# A nanobody against an Ltp-like protein of Secundilactobacillus kimchicus

The target was a putative surface-exposed lipoprotein from Secundilactobacillus kimchicus with an Ltp-like helix-turn-helix domain. The sequence used may represent only part of the protein.

Target sequence: MGATILATLTLAACGSTSSSSSNSSSQNTTASSSSQKKLPAEYQSALNKAQTYSDTMHLSKKGLYRQLTSSSGEAFEKKPALYAVNHVKANWNENALAKAKDYQDQQSLSPARIKTQLTSSVGKQFTESQANYAVQHLNK

Its site was largely helical, combining the acidic Asp55, Glu94 and Asp102 with the nonpolar Leu97 and Ala98 and the basic Lys101. Loops contributed His58, Lys89 and Asn91. The binder was a 115-residue nanobody, numbered here sequentially rather than by an antibody scheme.

Starting nanobody: QVQLVESGGGLVQAGGSLRLSCAASGFTSPPYATYWYRQAPGKEREWVAAIYYISGRIEYADSVKGRFTISRDNAKNTVYLQMNSLKPEDTAVYYCYVIRGGSYWGQGTQVTVSA

The two are predicted to dock like this:
Amino acid sequence: MGATILATLTLAACGSTSSSSSNSSSQNTTASSSSQKKLPAEYQSALNKAQTYSDTMHLSKKGLYRQLTSSSGEAFEKKPALYAVNHVKANWNENALAKAKDYQDQQSLSPARIKTQLTSSVGKQFTESQANYAVQHLNK
Amino acid sequence: QVQLVESGGGLVQAGGSLRLSCAASGFTSPPYATYWYRQAPGKEREWVAAIYYISGRIEYADSVKGRFTISRDNAKNTVYLQMNSLKPEDTAVYYCYVIRGGSYWGQGTQVTVSA
Repeated sequence: MGATILATLTLAACGSTSSSSSNSSSQNTTASSSSQKKLPAEYQSALNKAQTYSDTMHLSKKGLYRQLTSSSGEAFEKKPALYAVNHVKANWNENALAKAKDYQDQQSLSPARIKTQLTSSVGKQFTESQANYAVQHLNK
Repeated sequence: QVQLVESGGGLVQAGGSLRLSCAASGFTSPPYATYWYRQAPGKEREWVAAIYYISGRIEYADSVKGRFTISRDNAKNTVYLQMNSLKPEDTAVYYCYVIRGGSYWGQGTQVTVSA
């Protein structure tokens, strides 16, 4: 039963329209979700936590992974956490923008300082593209 | 305290239209986003549409793109989902989901599309 739930094959690889550059051959069996009964419990738990953290804390994808795997965070195993960050419903640009707005409103940071905070490797870990999107939309 | 009330569901023939509303109260500041989700019997809840407050960006699931339109009336603190060209596959309970300092779900409104 658990092995059948390794639906990570379809969901982790290409199901969520990730534009991986080189196209591997499409799976012969793209079954509807109704034919797949359940994920392993840790995978489902990681996905549930990922959704909550993304929605409430506006994390980057890397920041969310760190929150899920860190021993001081949720301590999920790497595979369930990776599955979770790849399947959570999130717009990473909009998370960056929401976090940027928080920095502006709560700490009065300049756009340049906000971009630094968003991209910090020890902080929020947004990509430069996501941080640029955020500061571009901050005062619209 | 925050409350979300969905309305506008009902029974409609295939090809028909419905407009769902999600009225929000109790928020002290504007939300970051409002999503619509739906859940058909025996299926996983699936995302349908999003409206993002700061950017104004709107997104749709591929299955509803071109048929559904999400919009917001800021004065009424209400988000709408206009559903046109409805299909039996759209039959589900529709939920609004608001993101602001926490995650808030409405109770849902039933949409039934007969062939």

Each round tested a swap in the running best, initially this starting design. All structures were computed, and every effect came from comparing predicted interfaces, not from measurement.

## CDR2 and the helix bearing Glu94

Round 1 introduced Ile54Gln, a large predicted loss. The nanobody's Ile54 had packed against the target's Leu97 and Lys101, and with glutamine no reliable binding pose emerged. Leucine and the hydrocarbon stem of lysine offer a greasy surface, which probably suited isoleucine better than a polar amide.

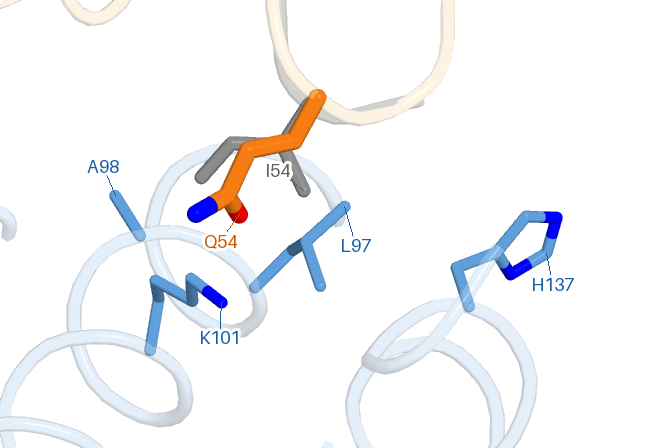
Ile54Gln overlaid on the earlier pose near Leu97 and Lys101, with the old side chain gray, the new one orange and target residues blue. Here and below, any dashes link polar atoms that lie close in one sampled model; a bond that most other predictions lack is treated as absent in the text.

Ile54Tyr, in round 2, also came out far behind in the prediction. The model could not place this variant with confidence. Tyrosine offers ample nonpolar surface, so the patch at Leu97 and Lys101 seemed to require a compact shape as well as hydrophobicity.

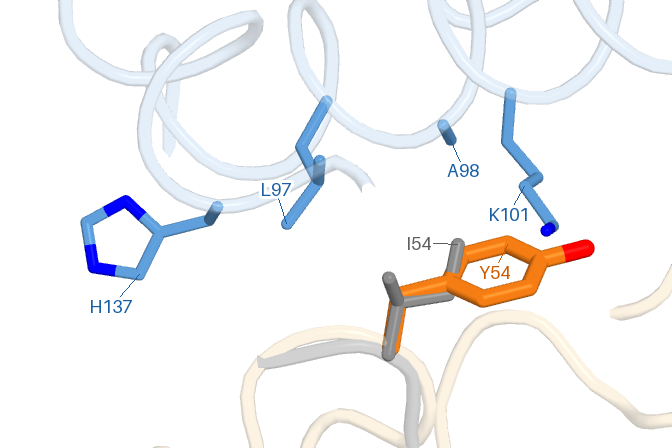
Ile54Tyr overlaid on the earlier pose beside target Leu97, Ala98 and Lys101.

In round 3, Tyr52Arg was predicted to destabilize the complex severely. The tyrosine had rested against the target's Asn91 and Glu94, whereas the arginine variant had no dependable pose. A positive charge near a glutamate looks attractive, but it apparently could not replace the packing of a flat ring.

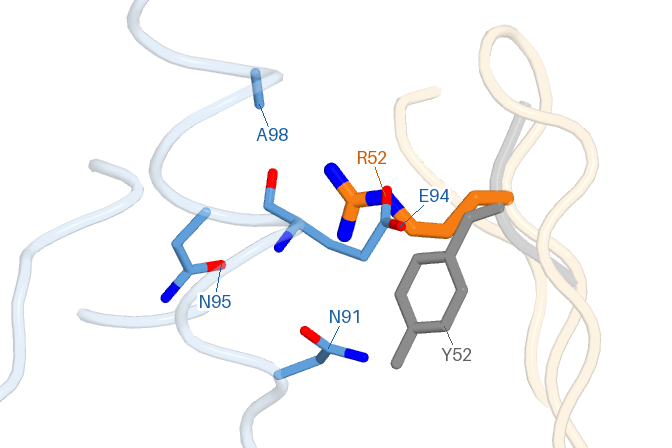
Tyr52Arg overlaid on the earlier pose near target Asn91, Glu94 and Asn95.

Round 4 tried Tyr52Ser, which was computed to be highly unfavorable. Serine kept a hydroxyl but lacked the ring that had lain on Asn91 and Glu94. The pose became uncertain, suggesting that a hydroxyl alone was insufficient.

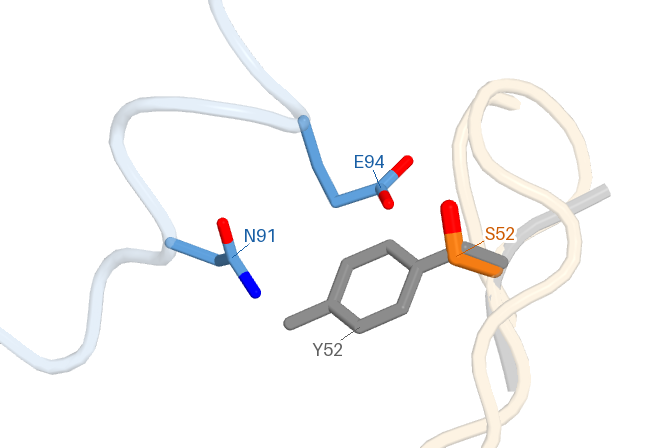
Tyr52Ser overlaid on the earlier pose with target Asn91 and Glu94.

Tyr53Trp, in round 5, left predicted binding essentially unchanged. Although the pose moved, neither residue made a persistent contact with the target, which may explain why a larger ring made so little difference. The running best kept Tyr53.

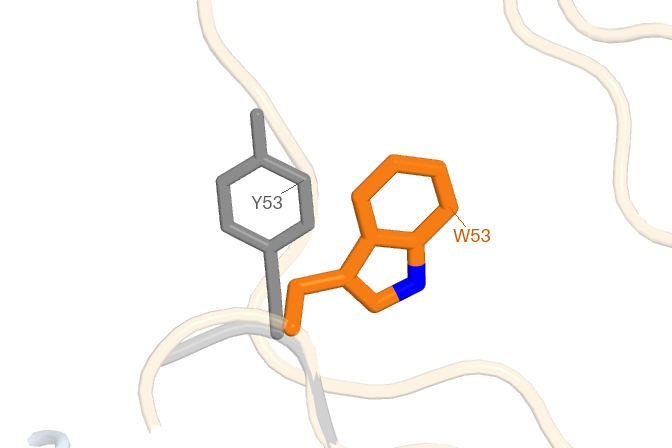
Tyr53Trp with the old binder overlaid on the new pose and no target residue near enough to be drawn.

With Ser55His in round 6, the nanobody was predicted to bind far worse. Its Ser55 had formed a hydrogen bond to the target's Glu94, and no convincing pose survived the swap. Histidine can also donate a hydrogen bond, but its ring may have been too bulky to do so here.

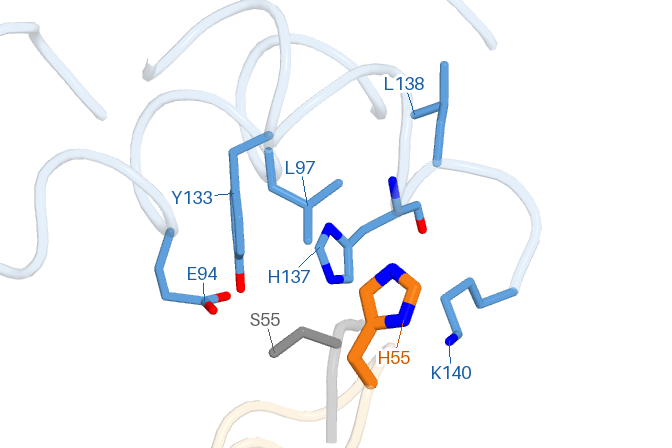
Ser55His overlaid on the earlier pose near target Glu94, Tyr133 and His137.

Round 7 brought Tyr52Asn and a large predicted loss. An amide could in principle have hydrogen-bonded to Asn91 or Glu94, yet the complex was not confidently modelled. Together with arginine and serine, this pointed to aromatic packing as the tyrosine's likely contribution.

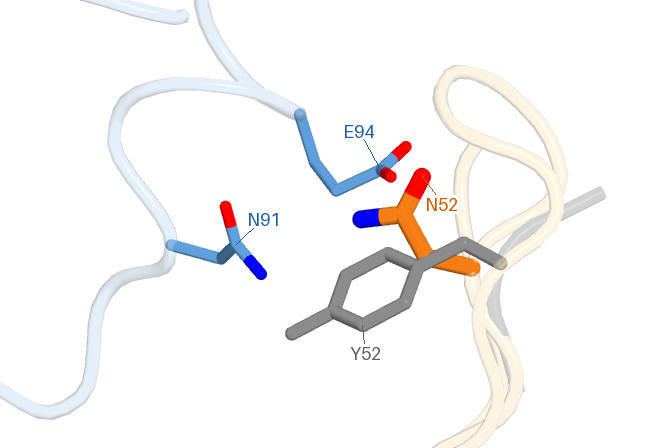
Tyr52Asn overlaid on the earlier pose beside target Asn91 and Glu94.

Ser55Lys, in round 8, fell far behind in the prediction. Exchanging serine's hydrogen bond for a salt bridge to Glu94 was chemically conceivable, but no trustworthy pose resulted. Lysine probably reached too far for a partner that a short serine already touched.

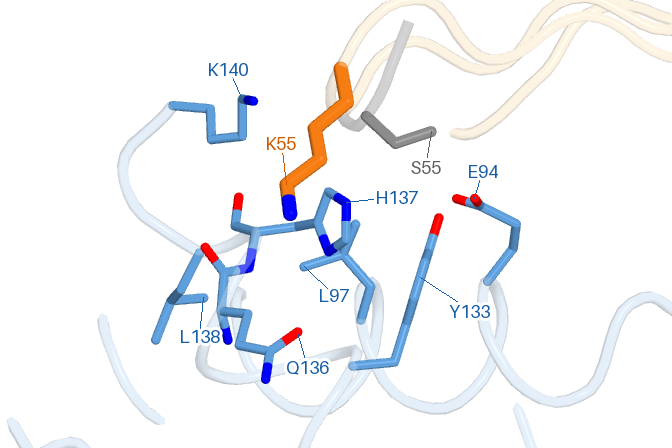
Ser55Lys overlaid on the earlier pose among target Glu94, Tyr133, His137 and Lys140.

## CDR1 and CDR2 along the same helix

In round 9, Tyr32Leu was computed to be strongly unfavorable. The nanobody's Tyr32 had packed on the target's His58 and Ala98 while hydrogen-bonding to Asp102. The leucine variant lacked a reliable pose, plausibly because leucine kept the nonpolar character but offered neither a flat ring nor a hydrogen bond donor.

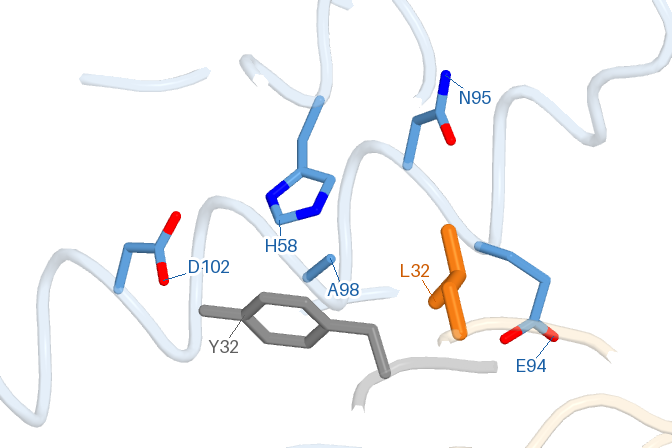
Tyr32Leu with target His58, Ala98 and Asp102.

Round 10 tested Ser55Arg, which was predicted to bind much worse. Arginine often pairs well with carboxylates, but replacing the serine bonded to Glu94 left the binder's placement unresolved. As with histidine and lysine, size was the likely obstacle.

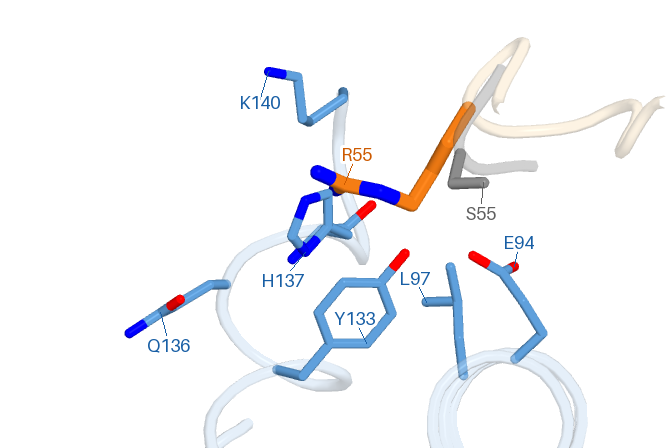
Ser55Arg overlaid on the earlier pose near target Glu94, Tyr133 and His137.

Tyr32Asn gave a large predicted loss in round 11. The model found no secure pose. Asparagine can donate hydrogen bonds, but it was presumably too short to cover His58 and Ala98 and still reach Asp102.

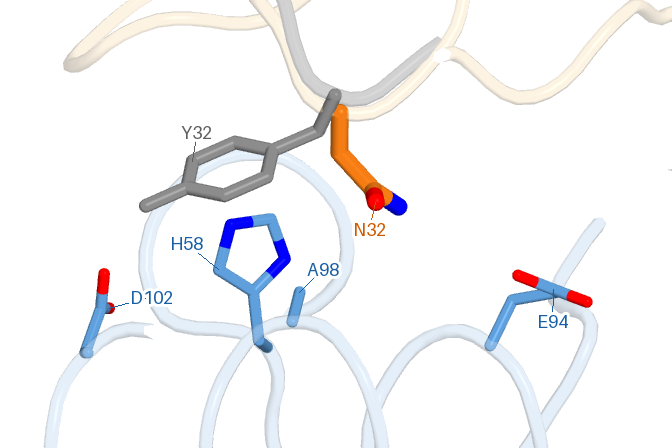
Tyr32Asn overlaid on the earlier pose with target His58, Ala98 and Asp102.

## CDR3 and the target's Asp55

Round 12 made the swap Ile99Tyr, predicted to destabilize the complex greatly. The nanobody's Ile99 had packed against the target's Asp55, and the tyrosine variant could not be positioned with confidence. A long, rigid ring may have crowded this spot, although one substitution could not establish the cause.

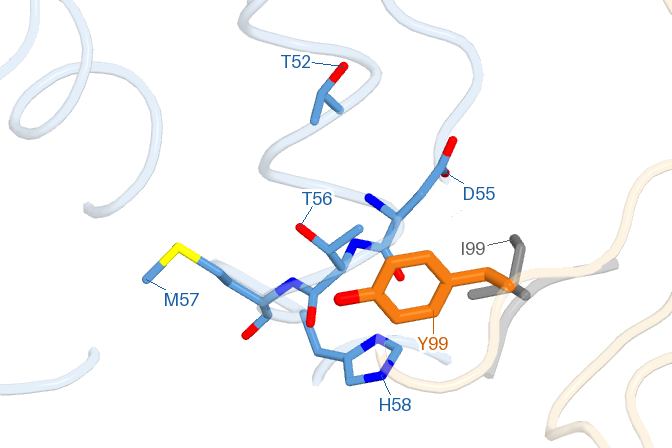
Ile99Tyr overlaid on the earlier pose near target Asp55, Thr56 and His58.

In round 13, Tyr97Lys came out ahead in the prediction. The nanobody's tyrosine had packed on the target's Asp55 and hydrogen-bonded to it; lysine formed a salt bridge with the same residue, and the pose shifted. Pairing the carboxylate with a full positive charge probably outweighed the lost ring. This variant became the running best.

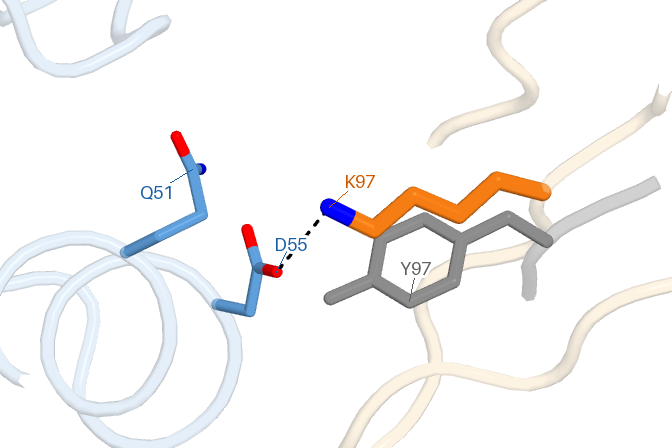
Tyr97Lys with target Gln51 and Asp55.

## CDR2 around Glu94

Round 14 applied Ser55Arg to the design carrying Lys97, and it was again computed to be highly unfavorable. Serine had still been hydrogen-bonded to Glu94, and arginine again left no credible pose. The salt bridge in CDR3 evidently did not make up for a long side chain here.

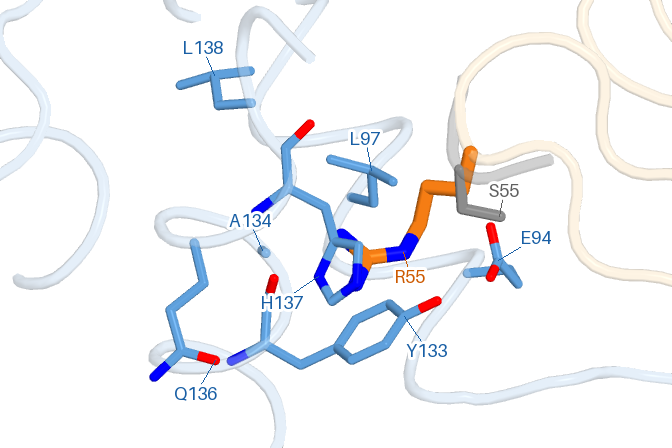
Ser55Arg overlaid on the earlier pose beside target Glu94, Leu97, Tyr133 and His137.

Arg57Leu, in round 15, was a predicted gain. The nanobody's arginine had only grazed the target's Asn91, Glu94 and Tyr133, without forming a salt bridge. Leucine packed against Glu94 in a shifted pose, perhaps because a compact, branched side chain fitted the glutamate's hydrocarbon portion. Leu57 joined Lys97 in the running best.

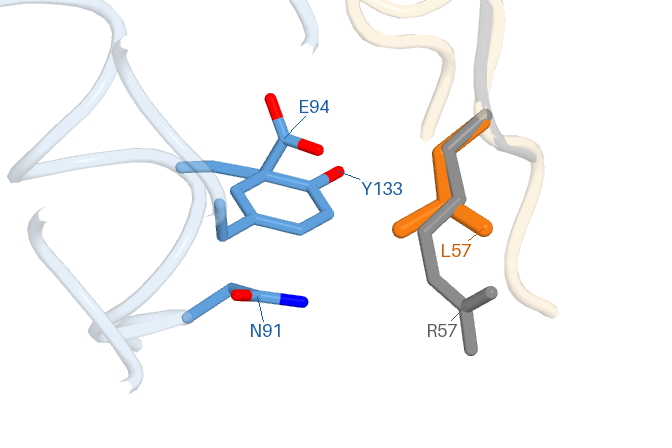
Arg57Leu with target Asn91, Glu94 and Tyr133, the old binder overlaid on the new pose.

In round 16, Leu57Met came out far behind in the prediction. The pose moved, and leucine's packing on Glu94 gave way to glancing contacts with Glu94 and Tyr133. Methionine is nonpolar but, like arginine, long and flexible, so leucine's shape seemed to matter beyond its lack of charge. Leu57 was retained.

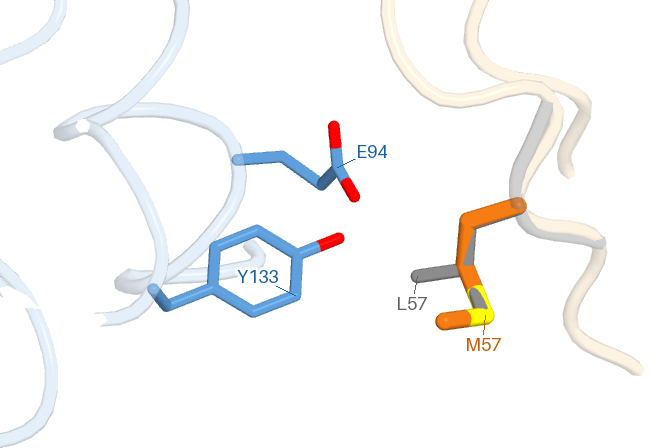
Leu57Met with target Glu94 and Tyr133, the old binder overlaid on the new pose.

## CDR1 between His58 and Asp102

Round 17 introduced Tyr32Pro, which was predicted to bind far worse. In the running best, Tyr32 packed on the target's Lys101 as well as His58 and Ala98, and still hydrogen-bonded to Asp102. The proline variant had no well-defined pose. Like leucine and asparagine, proline lacked tyrosine's ring and reach, and it may also have distorted the loop.

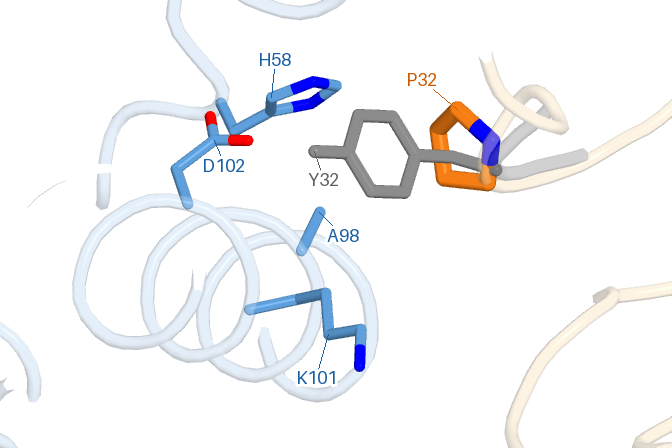
Tyr32Pro overlaid on the earlier pose with target His58, Ala98, Lys101 and Asp102.

## The whole interface

The best design overall carried Tyr97Lys and Arg57Leu. Its interface was modelled with confidence, and it was predicted to bind far better than the starting nanobody.

Final nanobody: QVQLVESGGGLVQAGGSLRLSCAASGFTSPPYATYWYRQAPGKEREWVAAIYYISGLIEYADSVKGRFTISRDNAKNTVYLQMNSLKPEDTAVYYCKVIRGGSYWGQGTQVTVSA

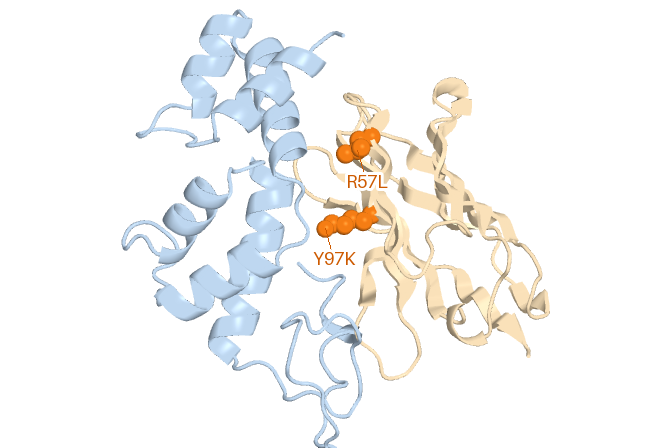
The final complex, with the target pale blue, the nanobody pale orange and the swapped side chains as orange spheres.

The predictions favored a positive charge at binder position 97, where lysine paired with the target's Asp55, alongside packing from Ile99 and Ser103. Around the target's Glu94, they favored fit over opposite charge: an aromatic tyrosine at binder position 52, a small hydrogen-bonding serine at 55 and a branched leucine at 57. Position 54 preferred a compact hydrophobic residue against Leu97 and Lys101. Position 32 preferred tyrosine, able both to cover His58, Ala98 and Lys101 and to bond to Asp102. The binder's Tyr35 and Trp47 packed on Lys89 and its Glu59 hydrogen-bonded to Asn91, but these went untested.

The swaps to avoid, by these predictions, were those that removed the ring at binder position 32 or 52, enlarged Ser55, put a polar amide at 54 or a bulky ring at 54 or 99, or placed a long, flexible side chain at 57.